The target was a KTSC domain-containing protein from Gammaproteobacteria: MTKYRNLNGNSSVAGYEITPYHIDIVFNDNSLYRYDYGVTGQSHVETMKSLALRGWGLCSYIQRFVKKKYAAKSKYLSI

The starting design was a 71-residue minibinder: NMNKEIAEALKARLKSEDMAVSYLEGLEKNIKKEKSPEAKRDLKEIARLGFGGFIGSARVQKALKKVEAAQ

Computed backbone of the complex, before any changes:
């Protein structure tokens, strides 16, 4: 899991993992959400990858456009 | 402006004609499924700001026009 840089300083996103067809987001409460091409939509996933790598705007994007459009929700267990 | 910042993040990552067209074709589909008029306007603005500068690519401009026309 990659640590989210949180350049704005106020994001609830702690980390992410990028794969070709999805992005996994871990929040500060250890919740894990998967956003994928099938359920979330390709353009949303690619935007989220871009914001994750940039280090800001990701949480706001999730709230505005994909709030309930995750493919899976679980608890993050550190490896 | 949040939409501008999102657009800059996209431009920095999706630099090729193929990447831009693939993104815009997916975006058109998402806009058509979107129920919020505000979200539709935001997504169209993001597309214009992010890919309006691809003036040397007829493929990108065609995909962008479809996004702008999507209902």
């Amino acid at each position: 899991m990659t640590k989210y840089r949180n350049l704005n300083g106020n994001s609830s996103v702690a980390g992410y993992e990028i794969t070709p067809y999805h992005i996994d987001i871990v929040f500060n409460d250890n919740s894990l959400y998967r956003y994928d091409y099938g359920v979330t939509g390709q353009s949303h996933v690619e935007t989220m990858k871009s914001l994750a790598l940039r280090g800001w705007g990701l949480c706001s994007y999730i709230q505005r456009f994909v709030k309930k459009k995750y493919a899976a929700k679980s608890k993050y267990l550190s490896i | 402006n949040m939409n501008k910042e999102i657009a800059e993040a996209l431009k920095a990552r999706l630099k090729s004609e193929d990447m831009a067209v693939s993104y815009l074709e997916g975006l058109e589909k998402n806009i058509k499924k979107e129920k919020s008029p505000e979200a539709k306007r935001d997504l169209k603005e993001i597309a214009r700001l992010g890919f309006g500068g691809f003036i040397g690519s007829a493929r990108v401009q065609k995909a962008l026009k479809k996004v702008e026309a999507a209902q």

The site was largely helical. The binder's first helix lay across target residues from E46 to R64, its second met Q42, S43, E46 and T47, and its third covered H44, R64 and F65. All structures and binding effects described here were predicted by computation, not measured. Each mutant was made from the working design, the best one up to that point.

## Leucine 27 to phenylalanine

The first mutation was L to F at position 27, where the binder's second helix rested on target S43. Of the two, the working design was predicted to be by far the better binder. The mutant could not be placed reliably on the target, perhaps because the ring was too bulky.

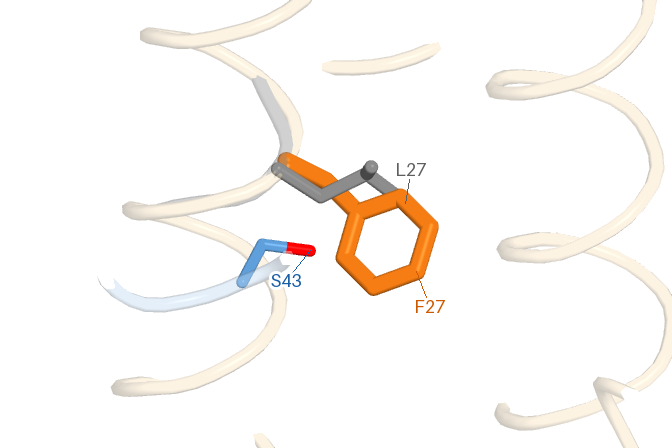
L to F at position 27 beside target S43, with the old side chain gray, the new one orange and the target blue. Each close-up shows one of several predicted models, with close polar atoms joined by dashes; a bond that most other predictions lack is treated as absent in the text.

## Leucine 10 to glutamine

In the first helix, L to Q at position 10 replaced a leucine lying against target T47. The mutation greatly weakened predicted binding. No dependable pose emerged, and a polar amide was probably a poor substitute in a nonpolar contact.

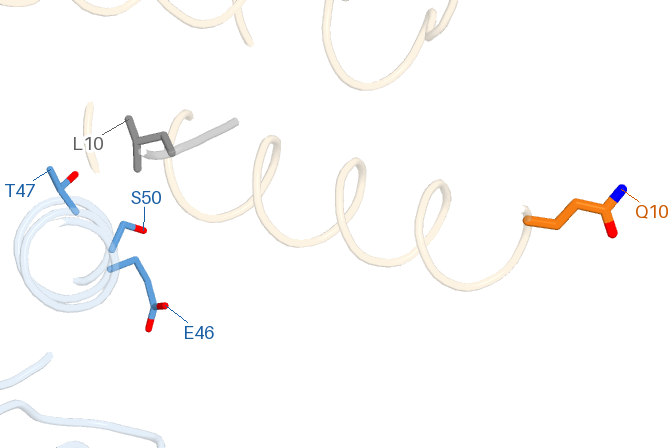
L to Q at position 10, overlaid on the earlier pose, with target E46, T47 and S50.

## Alanine 9 to serine

A to S at position 9 added a hydroxyl to a first-helix residue touching target S50. This was predicted to be highly detrimental. The serine hydrogen-bonded to S50 and touched target R54, while binder E5 lost its salt bridge to R54. The new bond may not have repaid the cost of stripping water from the hydroxyl, and serine also favors helices less than alanine does.

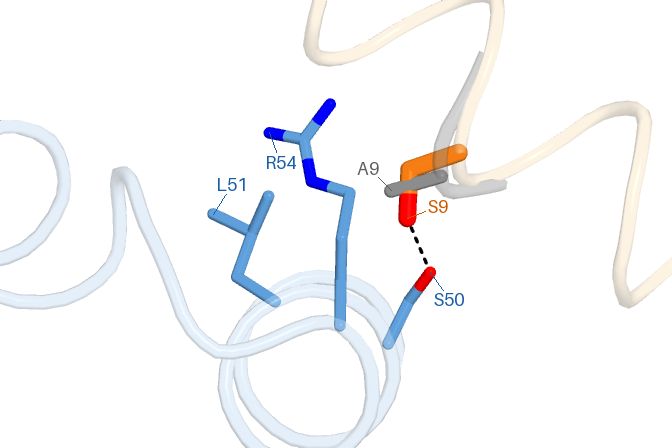
A to S at position 9, with target S50, L51 and R54.

## Glutamate 34 to aspartate

E to D at position 34 shortened a loop residue that formed a salt bridge with target K69. The mutant behaved as a weaker binder in the model. The bridge survived, so the contacts did not readily explain the decline.

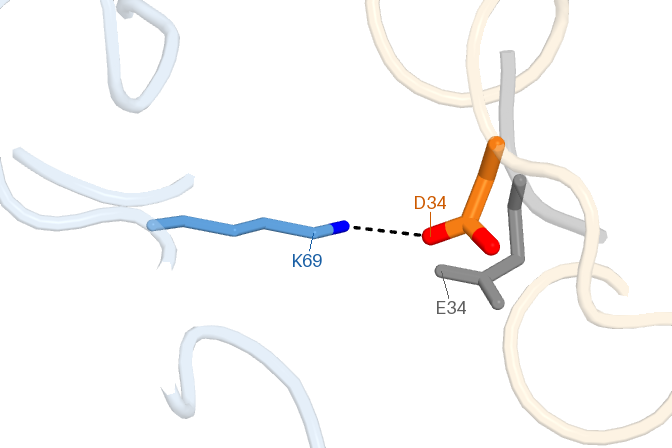
E to D at position 34, with target K69.

## Glutamate 8 to methionine

E to M at position 8 removed a first-helix charge that only grazed target R54. Predicted affinity stayed about level, and the mutation was not kept. Methionine made equally little contact, although binder S22 gained a backbone hydrogen bond with target Q42.

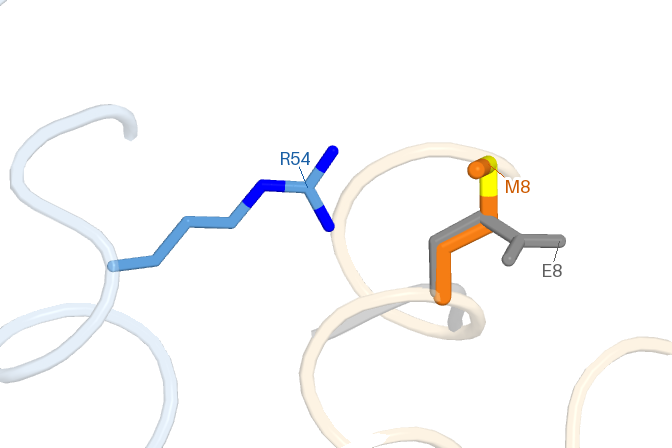
E to M at position 8, with target R54.

## Methionine 2 to arginine

M to R at position 2 altered the start of the first helix, which lay against target G57 and S60. The mutant was predicted to bind far worse than the working design. Its placement was uncertain; a positive charge near target R64 may have been unwelcome.

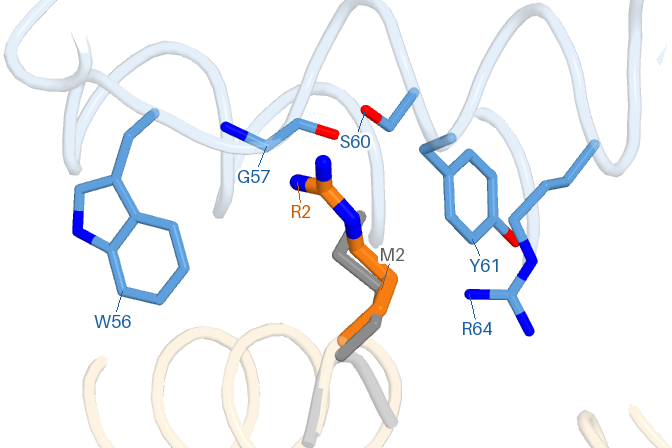
M to R at position 2, overlaid on the earlier pose, with target W56, G57, S60, Y61 and R64.

## Tyrosine 23 to asparagine

Y to N at position 23 replaced a second-helix residue that covered target S43 and E46 and hydrogen-bonded to T47. Between mutant and working design, the prediction strongly favored the working design. No convincing complex was found, plausibly because asparagine lacked the ring's reach and surface.

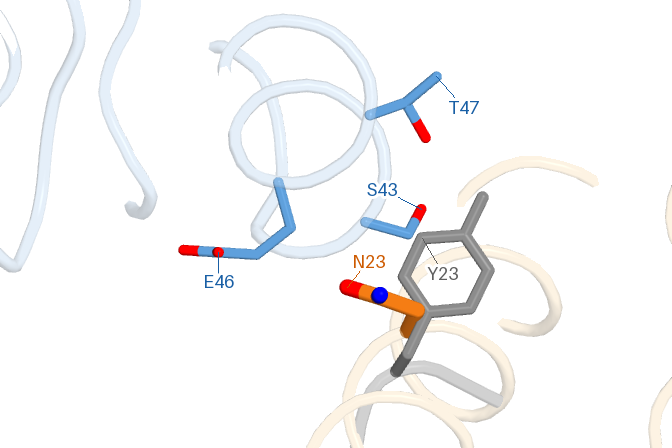
Y to N at position 23, overlaid on the earlier pose, with target S43, E46 and T47.

## Arginine 13 to glutamine

R to Q at position 13 changed a first-helix arginine that formed a salt bridge with target E46, hydrogen-bonded to that residue's backbone and to S50, and leaned on K49 and S50. The mutation sharply weakened modelled binding. Glutamine kept only the packing against S50. Losing the grip on E46 apparently outweighed any relief from the like charge of K49.

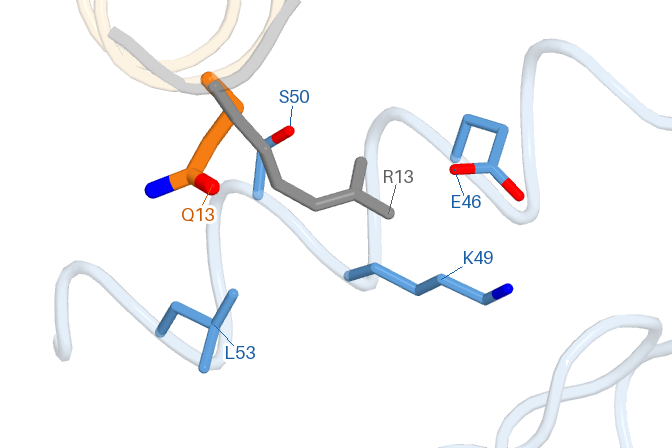
R to Q at position 13, with target E46, K49, S50 and L53.

## Glutamate 8 to tryptophan

E to W at position 8 put a large aromatic group where glutamate had brushed target R54. It was predicted to be beneficial, and the mutant became the working design. Tryptophan also scarcely reached R54. Binder S22 gained a backbone hydrogen bond with target Q42, but it had done so with methionine at position 8 too, leaving the improvement unexplained by contacts.

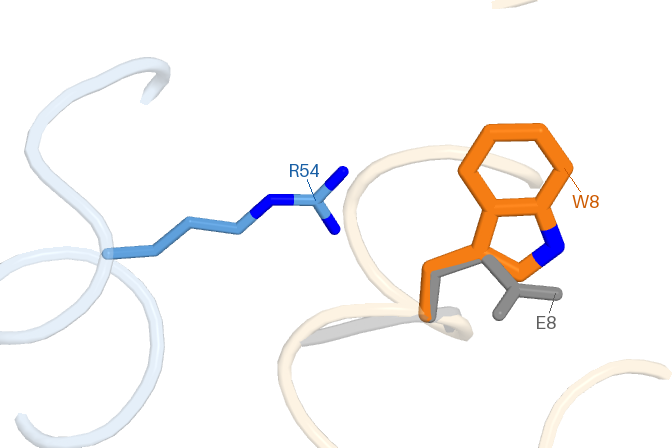
E to W at position 8, with target R54.

## Glycine 26 to serine

G to S at position 26 added a side chain where the second helix had hardly met target Q42 and S43. The mutant behaved as an improved binder in the model, and S26 was carried forward with W8. Serine nestled against both target residues and hydrogen-bonded to their backbones. Binder N30 gained contact with target H44, while binder S22 lost its backbone bond. A small side chain probably filled space that glycine had left empty.

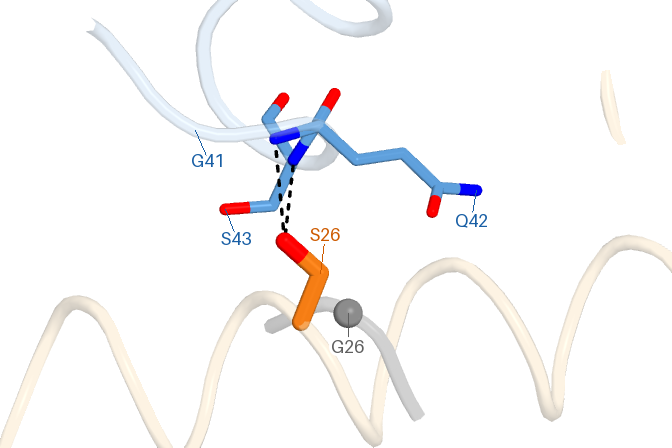
G to S at position 26, with target G41, Q42 and S43.

## Arginine 13 to lysine

R to K at position 13 preserved the charge of the residue bonded to target E46 and S50. Predicted affinity fell steeply. Like glutamine, lysine merely rested against S50. Charge alone thus seemed insufficient without arginine's longer reach and its guanidinium group, which can donate hydrogen bonds in several directions.

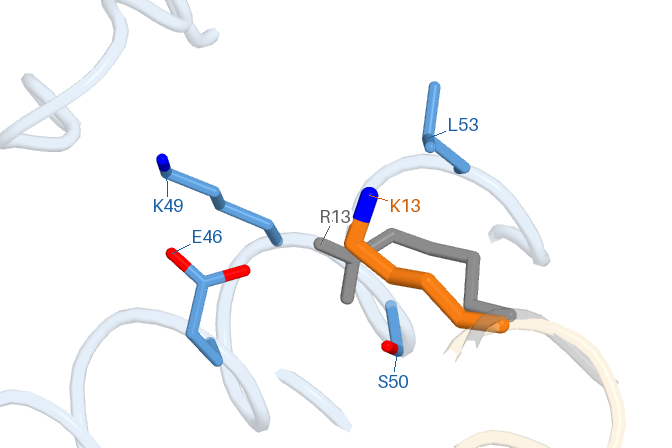
R to K at position 13, with target E46, K49, S50 and L53.

## Glutamate 5 to asparagine

E to N at position 5 replaced a first-helix residue that now lay against target W56. The mutant was a far worse predicted binder than the working design and had no reliable pose. Shorter reach, loss of negative charge near target R54 and asparagine's weak preference for helices could each have contributed.

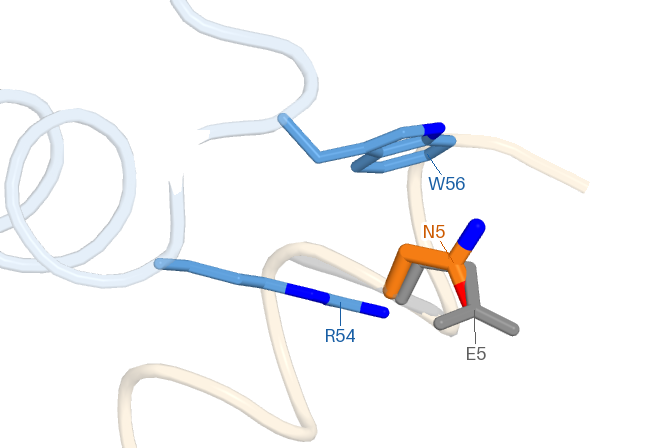
E to N at position 5, overlaid on the earlier pose, with target R54 and W56.

## Leucine 27 to phenylalanine, beside serine 26

L to F at position 27 was repeated with binder W8 and S26 present, the leucine still touching target S43. Of the two, the working design was expected to bind much better. This time the ring was placed against S43, but binder L10 and Y23 both lost contact with target T47, and Y23 moved from target S43 to Q42. The extra bulk seemed to disturb neighboring packing.

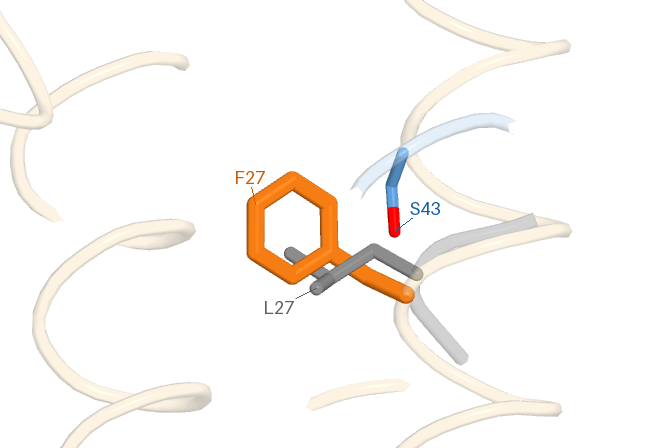
L to F at position 27, with target S43.

## Asparagine 30 to aspartate

N to D at position 30 put a charge on a second-helix residue that hydrogen-bonded to target S43 and touched H44. The mutation strengthened predicted binding and joined W8 and S26 in the working design. Aspartate kept both contacts, reached target G41 and added a bond to the S43 backbone.

Elsewhere, binder I46 gained contact with target F65, binder Y23 let go of target E46 and T47, and binder S26 lost its bond to the target's Q42 backbone. Target S43 sat in the first turn of a helix, where free backbone NH groups generally welcome a carboxylate, so capping that helix was a likely source of the gain.

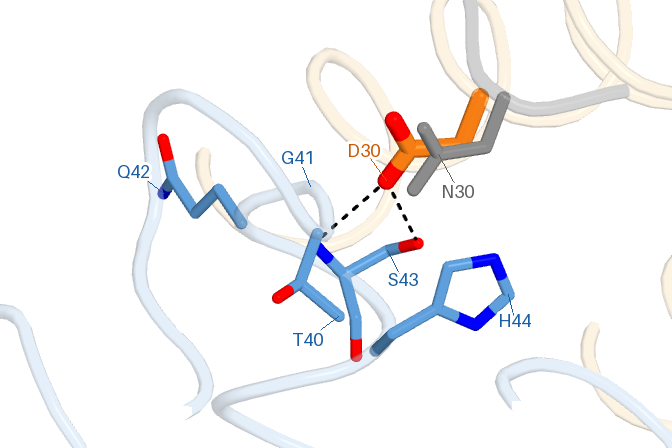
N to D at position 30, with target T40, G41, Q42, S43 and H44.

## Serine 26 to threonine

S to T at position 26 added a methyl group to the residue touching target Q42 and S43 and bonded to the S43 backbone. The mutant behaved in the model much like the working design, which was retained. Threonine touched only Q42, and binder S22 lost its hydrogen bond to that residue. Filling the space may have mattered more than either bond.

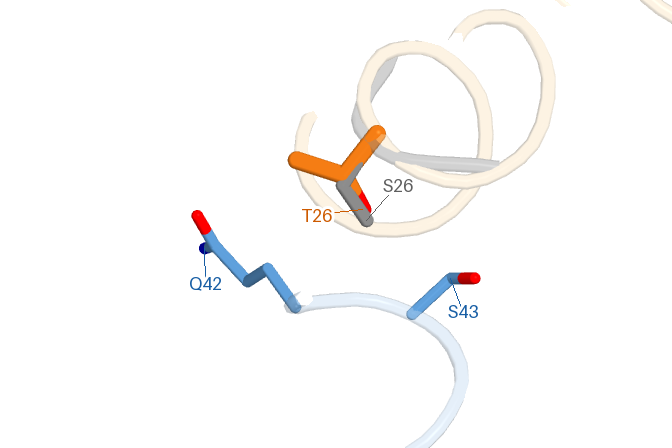
S to T at position 26, with target Q42 and S43.

## Leucine 43 to methionine

In the binder's third helix, L to M at position 43 changed a residue set against target H44 and F65. Computed affinity was essentially unchanged, and leucine stayed. Methionine kept both contacts, although some packing shifted elsewhere, suggesting that either nonpolar chain could serve.

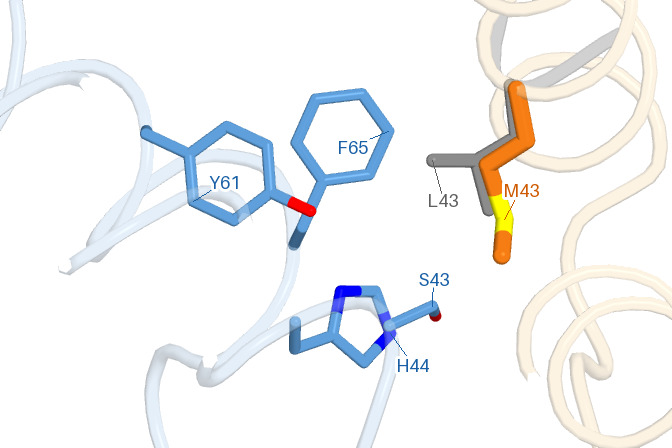
L to M at binder position 43, with target S43, H44, Y61 and F65.

## Aspartate 30 to histidine

D to H at position 30 replaced the carboxylate that bonded to target S43 and touched G41 and H44. The mutant was predicted to be a much poorer binder than the working design. Histidine lay against H44 and hydrogen-bonded to it but gave up S43 and G41. Binder E34 lost its bridge to target K69, and binder L43 parted from H44. Hydrogen bonds regained by binder Y23 and S26 apparently could not offset these losses, which included the proposed helix cap.

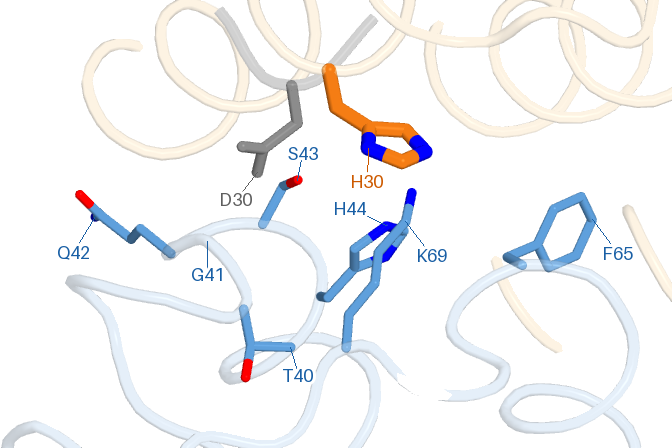
D to H at position 30, with target T40 through H44, F65 and K69.

## Serine 22 to glutamine

S to Q at position 22 lengthened a second-helix residue hydrogen-bonded to target Q42. Neither mutant nor working design was clearly the better predicted binder, so serine remained. Glutamine only skimmed Q42, implying that the bond had contributed little.

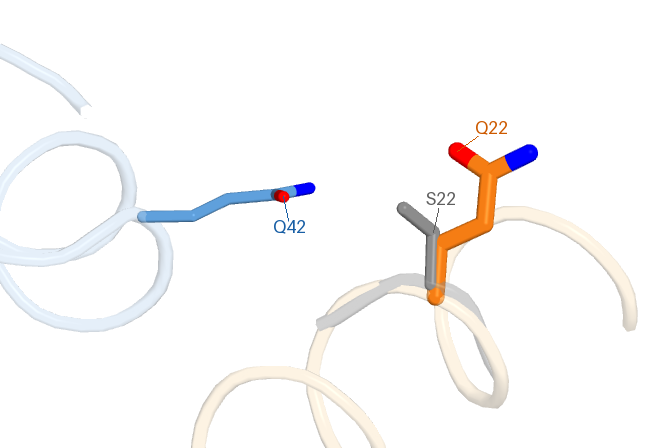
S to Q at position 22, with target Q42.

## The final design and the site

The best design combined E to W at position 8, G to S at position 26 and N to D at position 30. It had a confidently modelled interface and was predicted to bind far better than the start.

Its sequence was: NMNKEIAWALKARLKSEDMAVSYLESLEKDIKKEKSPEAKRDLKEIARLGFGGFIGSARVQKALKKVEAAQ

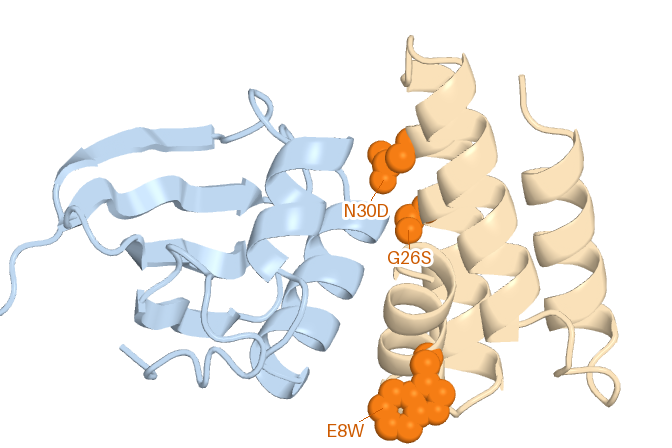
The final complex, with the target pale blue, the binder pale orange and the mutated side chains as orange spheres.

The predictions favored a binder that fitted closely around the start of the target helix at Q42 to H44, with aspartate at position 30, serine or threonine at 26, leucine at 27 and tyrosine at 23. Farther along that helix, they favored arginine at binder position 13 to hold target E46 and S50, with nonpolar L10 and A9 against target T47 and S50. Binder M2 and E5 suited the target loop at W56 and G57, and glutamate was preferred to aspartate at 34, opposite target K69.

Binder position 43 accepted leucine or methionine against target H44 and F65, and position 22 accepted serine or glutamine. Tryptophan was favored at 8 for no evident structural reason. The changes to avoid, as predicted, were polar replacements at 2, 9 and 10, shorter side chains at 5, 13 and 23, and bulky rings at 27 and 30.